# Shaping a minibinder for a DUF1798 family protein

The starting design is a 92-residue minibinder that lays its second and third helices against a DUF1798 family protein from Bacillales. Every structure and binding outcome here comes from computation, with nothing measured.

Target sequence: MLNLIEKTERLLSVCEECLNRLPAMRELDREPDFFTEVKPYADTNHKLLDEWTEEVKSWIRHEKPKYVHFHQIDSLNDSMKQFIVQSFYAKTGKKRFILSINSATYTFKTVLEALGKESDE

Starting binder: MSIRERAAELLRRGGGYISASEFFVLLMSSADDAFDRILESVSPEERARRTAELNRKKTEILSLGLSWAPPEPRFDEATIREYIRRLEEVFQ

Predicted structure:
Amino acid sequence: MLNLIEKTERLLSVCEECLNRLPAMRELDREPDFFTEVKPYADTNHKLLDEWTEEVKSWIRHEKPKYVHFHQIDSLNDSMKQFIVQSFYAKTGKKRFILSINSATYTFKTVLEALGKESDE
Amino acid sequence: MSIRERAAELLRRGGGYISASEFFVLLMSSADDAFDRILESVSPEERARRTAELNRKKTEILSLGLSWAPPEPRFDEATIREYIRRLEEVFQ
């Protein structure tokens, strides 16, 4: 079982995986296998993201961190579920995709830094 | 171009079949196009709130598509027609 910091770090690595996957799919012009590649990856990481979302919201309610708000977490949950799947498909529009990942990366890093400060106490 | 017209073109190219990958791309691009048109008609003051609402709806559509996928890697015309019918209910 991963703690909240570990889940945040894993989700950050998922952002990087997605950012790297789309260019690779475009270069190879390869059709992903939905049942062995896309769906297992999406199901696993959507579940992790939902678990993280619940835990982060509980943390925000109790610890009231200064720069992390519920609306950012909700927006991240939606956008990340989308770009996880979109990263497999070469026809995905690059601009929205990259912006969504950059925004997610920023939010995860902000959460991770805030969690790190609490652990130093 | 409507989702039905786009699907018909994909079925013709694929000899009566659409791959799961083509279907998800079709689904997401059709939702993006519809939502972009909605946002063009909305005042700047409402645009942020409406964008969040439409983004949530897009995620719901994606989740339904993931749950509907059959065990086969491609869909015949009858299956696509049924999925489009279900999607049209969500869009309405």

Residues belong to the binder unless marked as the target's. On helix 2, A20 and F24 meet target F34, S21 and V25 lie against target Y89, and D32 and D36 form salt bridges with target R96. On helix 3, N55, K58 and T59 hydrogen-bond to target Q82, while L62 covers target V85 and L66 reaches target F34 and A42.

Each mutant is built on the best design so far, called the baseline, and compared with it.

## Helix 2 and its polar neighbours

The first mutant is D32S+R56S+E72K. D32 pairs with target R96, whereas R56 only grazes target D78 and E72 grazes target F35. Predicted binding is much weaker, and no reliable pose emerges. Removing the salt bridge is a plausible cause, though the swaps cannot be separated.

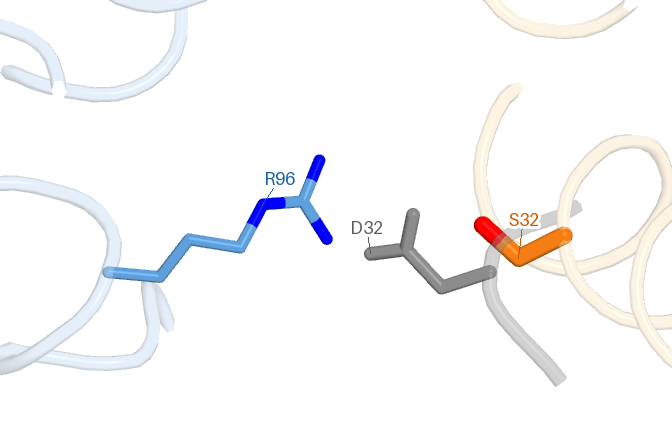
D32S beside target R96, with the old side chain in gray, the new one in orange and target residues in blue. Throughout, dashed lines are the polar contacts of just the one model drawn; the text counts only contacts that most of the models share.

In E22Q+F24Y+F35E, the original E22 brushes target E31, F24 rests on target F34, and the binder's own F35 has no lasting partner. Predicted affinity rises, and this becomes the baseline. Q22 makes a backbone hydrogen bond to target E31, Y24 spreads across target F34, V85 and Y89, and E35 forms a salt bridge with target R96. Broader aromatic contact and another acid near the arginine could both contribute.

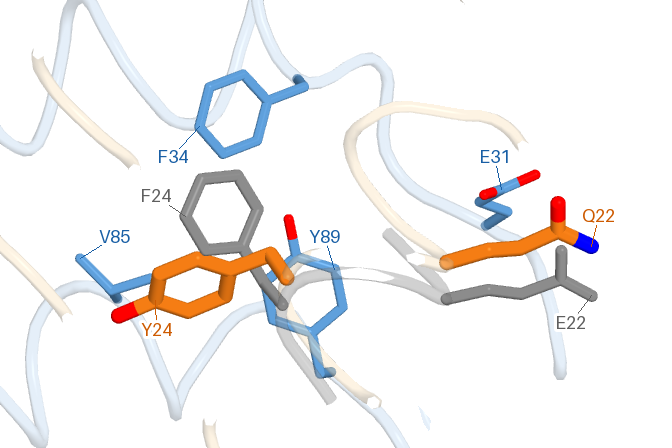
F24Y and E22Q with target E31, F34, V85 and Y89.

Next comes N55Q+K58E+E72L. N55 hydrogen-bonds to target S79 and Q82, K58 leans on target Q82 near the like charge of target R96, and E72 skims target F35. The combination is predicted to be very harmful, leaving the binder's placement uncertain. An acid at 58 looks attractive on charge alone, but any benefit may be outweighed by a longer amide at 55 disturbing the hydrogen bonds.

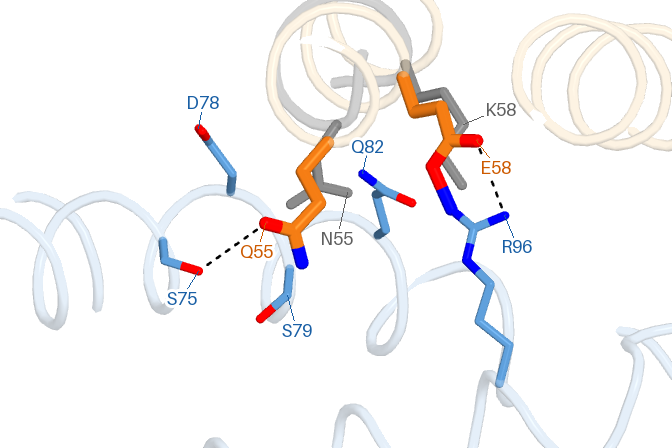
N55Q and K58E with target D78, S79, Q82 and R96.

M28Y+E35G+R56N replaces a methionine just reaching target Q86, the acid paired with target R96, and an arginine now lying against target D78. Predicted affinity falls steeply, with no dependable pose to inspect. Glycine removes the charge and tends to destabilize helices, and tyrosine may be too bulky at 28, but either explanation is conjecture.

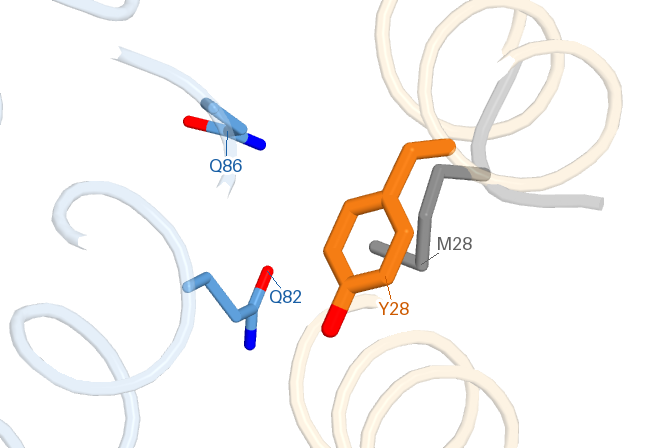
M28Y near target Q82 and Q86.

## The hydrophobic patch at target V85, F34 and F35

S19T+L62V alters a loop serine that hydrogen-bonds to target E31 and a helix 3 leucine nestled against target K81, Q82 and V85. Predicted binding is much stronger, and both swaps are kept. T19 retains the hydrogen bond, while V62 touches target Q82 and V85 but no longer target K81. The smaller side chain may let the helix settle better, although the contacts do not explain so large a gain.

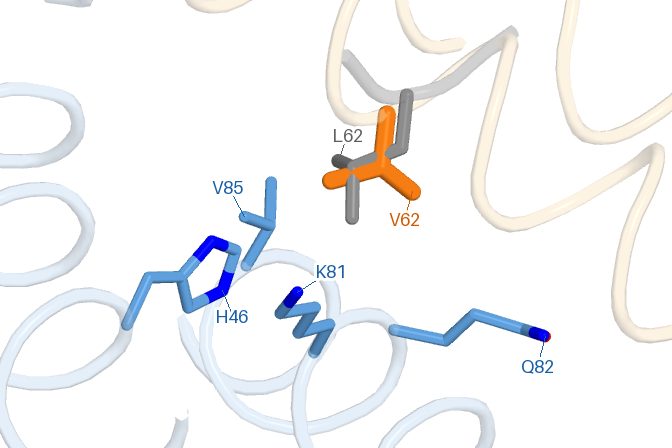
L62V among target H46, K81, Q82 and V85.

G65A+W68F acts where helix 3 gives way to a loop. G65 hardly reaches target F34, and W68 lies across target F34 and F35. The pair is predicted to be helpful and joins the baseline. A65 now sits against target F34, which Y24 releases, and F68 rests on target F35. Alanine may fill a small gap while steadying the helix, though the smaller ring could matter too.

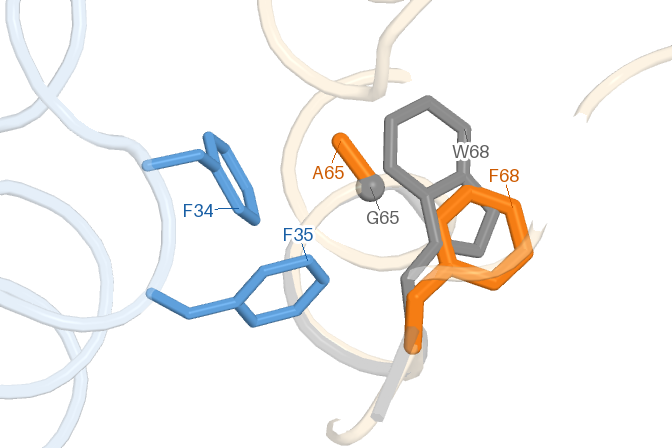
W68F and G65A beside target F34 and F35.

## Around target D78, Q82 and R96

E35K+N55Y changes an acid that by now only brushes target R96 and an asparagine with a backbone hydrogen bond to target Q82. Predicted affinity drops sharply. Y55 keeps that bond and lies over target D78, S79 and Q82, but K35 finds no stable partner, and Y24 loses a hydrogen bond it makes to target Q86 in the baseline. Repulsion from target R96 or displacement by the new ring could outweigh the added contact.

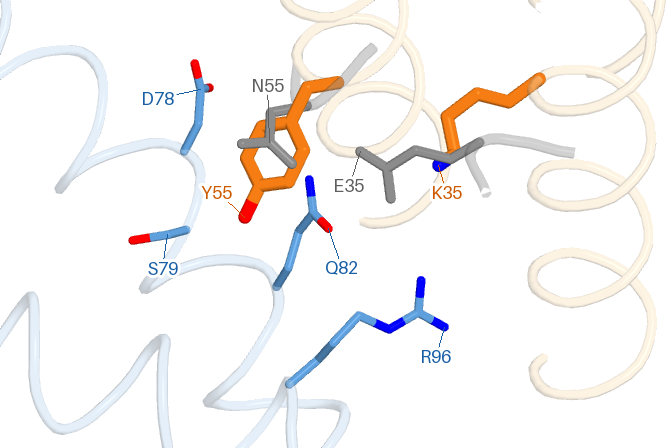
N55Y and E35K with target D78, S79, Q82 and R96.

S21R+T59S+F68I spans the interface. S21 hydrogen-bonds to target Y89, T59 bonds to target D78 and Q82 while touching target K81, and F68 meets target F35. Predicted binding is far weaker. R21 gains a salt bridge with target E31, but S59 holds only target D78, I68 has no steady contact, and both R21 and V25 are off target Y89. The new charge pair apparently cannot repay these scattered losses.

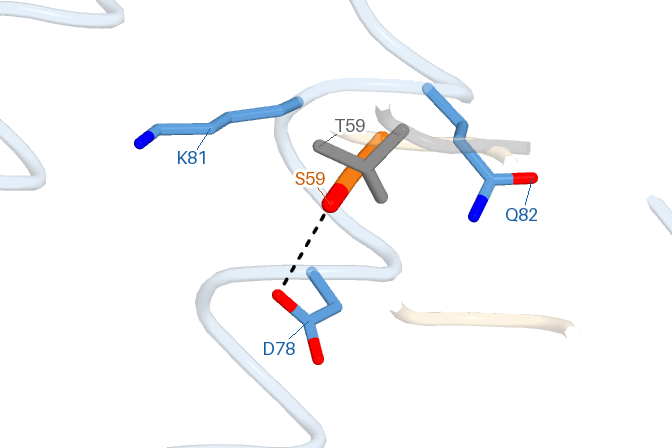
T59S with target D78, K81 and Q82.

In E35D+L66K+E72K, the outgoing E35 is marginally near target R96, L66 fits against target K39 and A42, and E72 now rests on target F35. Predicted affinity falls. D35 pairs with target R96, but D36 loses its own bridge there. K66 trades nonpolar contact for bonds to target D43 and H46, and K72 only skims target F35. The new polar links may be worth less than the contacts they replace.

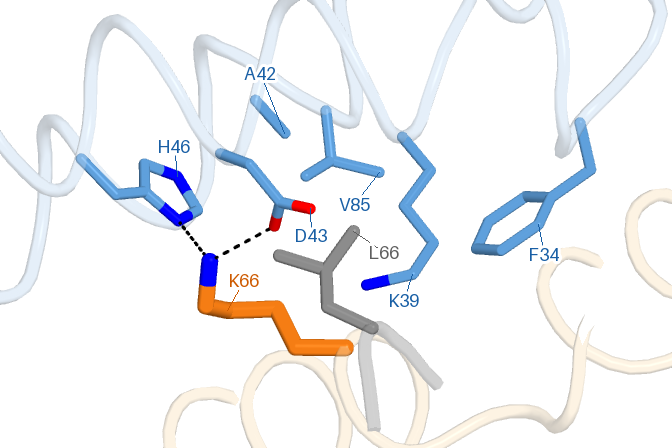
L66K with target K39, A42, D43 and H46.

T59N+V62L exchanges the threonine contacting target D78, K81 and Q82, and returns the valine on target Q82 and V85 to leucine. This is predicted to be harmful. N59 preserves the hydrogen bonds and L62 regains target K81, yet Y24 parts from target Q86. Together with the earlier gain, this suggests that valine suits position 62, though neither mutant isolates it.

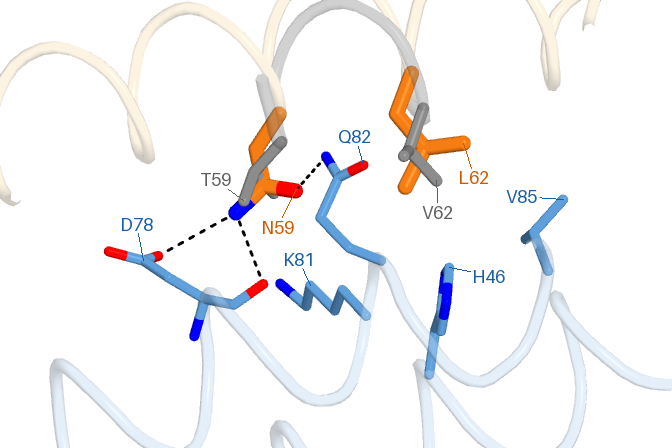
T59N and V62L with target D78, K81, Q82 and V85.

## Facing target F35 and Y89

S41A+A69P involves a helix 2 serine with no regular target contact and a loop alanine at the fringe of target F35. Predicted binding weakens greatly. Neither position changes its contacts, but T59 loses target K81 and a hydrogen bond to target D78, and V62 leaves target V85. The effect seems indirect, perhaps arising from proline's restriction of the backbone.

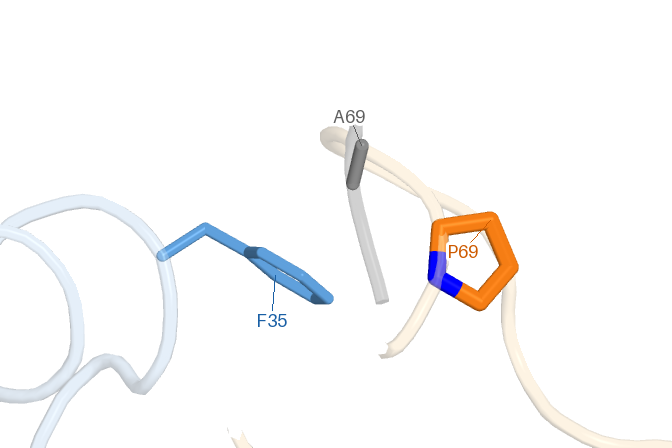
A69P near target F35.

Y24W+F68Y enlarges two rings. Y24 lies against target V85, Q86 and Y89 and hydrogen-bonds to that glutamine, while F68 contacts target F35. There is a large fall in predicted affinity. W24 picks up target F34 but gives up target Q86, Y68 scarcely reaches target F35, and S21 and V25 lose interactions with target Y89. Larger rings may fit these sites poorly and shift their neighbours.

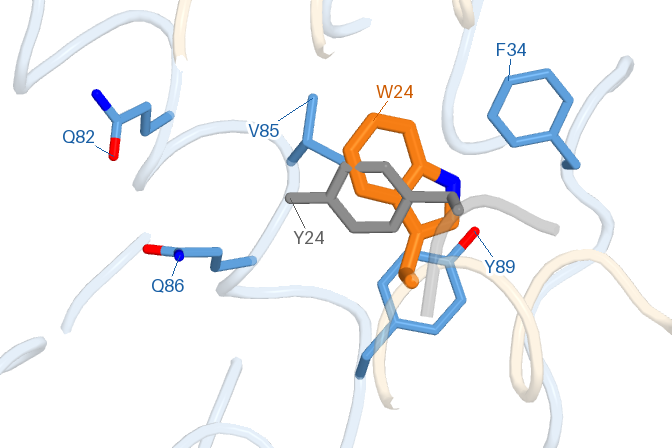
Y24W with target F34, V85, Q86 and Y89.

## Helix 3 and the acids of helix 2

With N55H+E72V, the contacts concerned are N55's backbone hydrogen bond to target Q82 and E72's contact with target F35. The mutant is predicted to be very harmful. H55 adds interactions with target D78, S79 and Q82, but V72 hardly touches target F35 and A65 slips off target F34. Glutamine, tyrosine and histidine at 55 have all accompanied large losses, hinting at limited room, though always alongside other swaps.

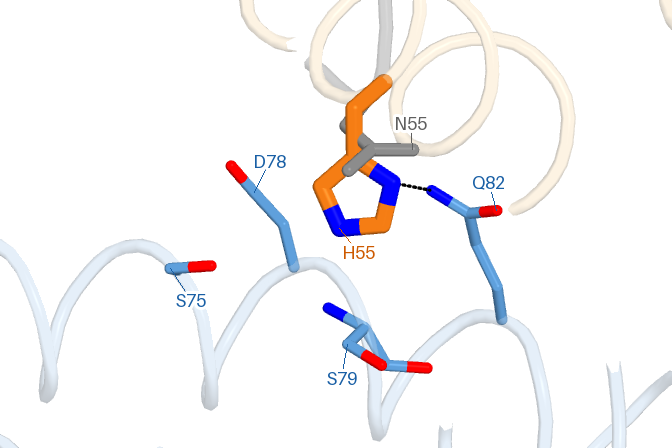
N55H with target S75, D78, S79 and Q82.

D32Q+K58N neutralizes both the acid bridged to target R96 and the nearby lysine resting on target Q82. Predicted binding is much weaker. Q32 and N58 keep only glancing contact with those partners, while Y24 loses target Q86 and A65 loses target F34. Any relief of repulsion at 58 seems too small to offset the lost salt bridge and packing.

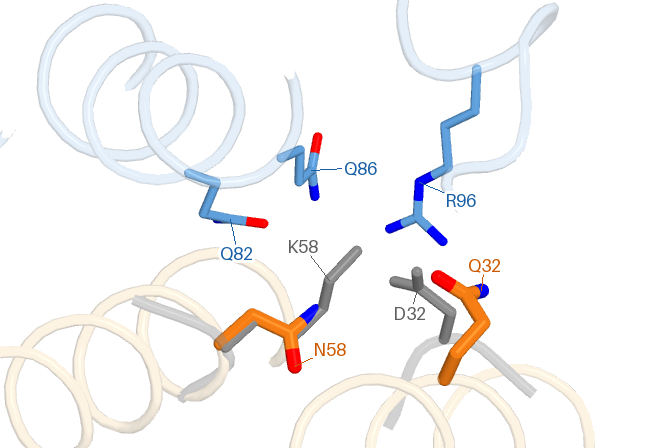
D32Q and K58N with target Q82, Q86 and R96.

E35R+L66F replaces the acid at the edge of target R96 and the leucine seated on target K39 and A42. Predicted affinity plunges, and the complex cannot be modelled with confidence. Arginine may repel target R96, and a rigid ring may not fit the leucine's space.

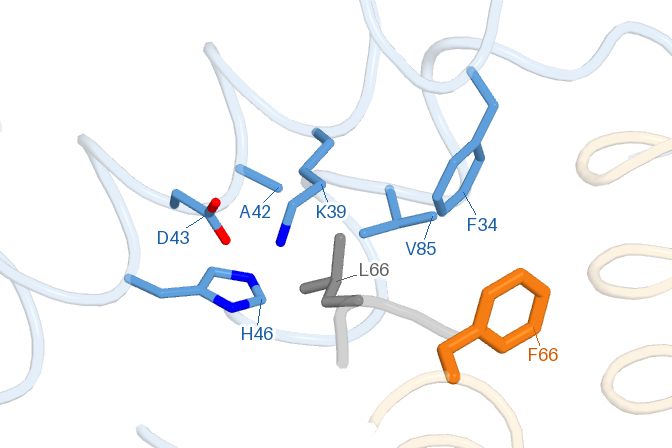
L66F laid onto the baseline's pose, with target F34, K39, A42 and H46.

## The rings at positions 24 and 68

Y24F+A69P removes the hydroxyl from the tyrosine bonded to target Q86 and changes the alanine bordering target F35. Predicted binding is weaker. F24 still touches target V85, Q86 and Y89 but lacks the hydrogen bond, P69 stays peripheral, and A65 loses target F34. The hydroxyl may be useful, although proline has already appeared in a losing mutant and could be responsible.

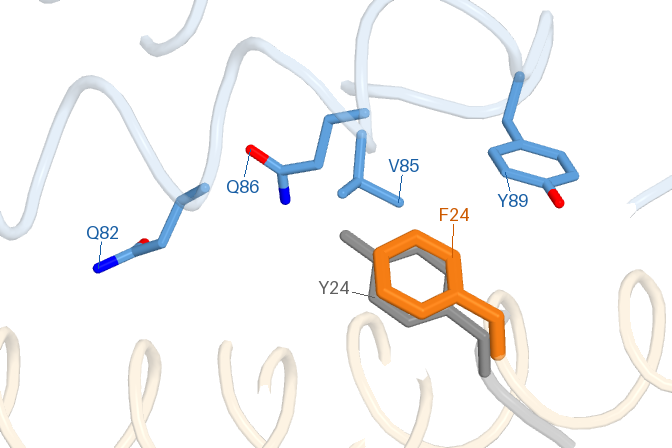
Y24F with target Q82, V85, Q86 and Y89.

A65M+F68W enlarges the alanine against target F34 and the phenylalanine against target F35. These swaps are predicted to be harmful. M65 keeps its partner, but W68 only grazes target F35, Y24 loses target Q86, and T59 drops a hydrogen bond to target D78. Extra bulk here may shift the binder enough to disturb distant contacts.

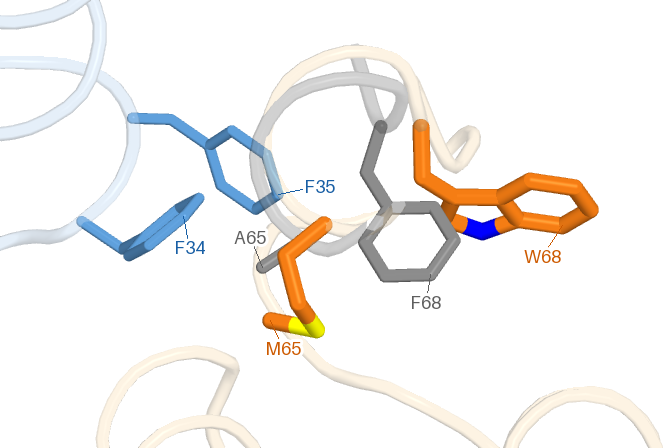
F68W and A65M beside target F34 and F35.

## The interface as a whole

The best design is the baseline reached with G65A+W68F. It carries S19T+E22Q+F24Y+F35E+L62V+G65A+W68F, and its predicted binding is far stronger than that of the start.

Final binder: MSIRERAAELLRRGGGYITASQFYVLLMSSADDAEDRILESVSPEERARRTAELNRKKTEIVSLALSFAPPEPRFDEATIREYIRRLEEVFQ

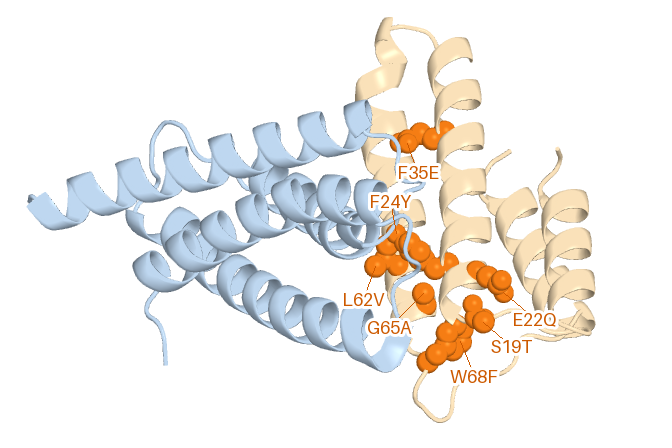
The final complex, with the target in pale blue, the binder in pale orange and side chains that differ from the start as orange spheres.

Because swaps always come in groups, preferences at single positions are inferences. On helix 2, the predictions favor small residues at 20 and 21, facing target F34, F35 and Y89, and valine at 25 beside target Y89. Tyrosine at 24 covers target V85 and Y89 while hydrogen-bonding to target Q86. Acids at 32 and 36 hold target R96, with another nearby at 35.

On helix 3, they favor compact polar residues, N55 and T59, around target D78 and Q82, with K58 lying along the glutamine. Modest hydrophobic side chains follow: valine at 62 on target V85, alanine at 65 on target F34, and leucine at 66 on target K39 and A42. In the loop, phenylalanine at 68 meets target F35, as do P70, E72 and P73.

The predictions argue against neutralizing position 32, placing a positive charge at 35 or proline at 69, and enlarging 24, 55, 62, 65 or 68. They favor side chains that let both helices stay seated together, since a contact gained in one place often comes with losses elsewhere.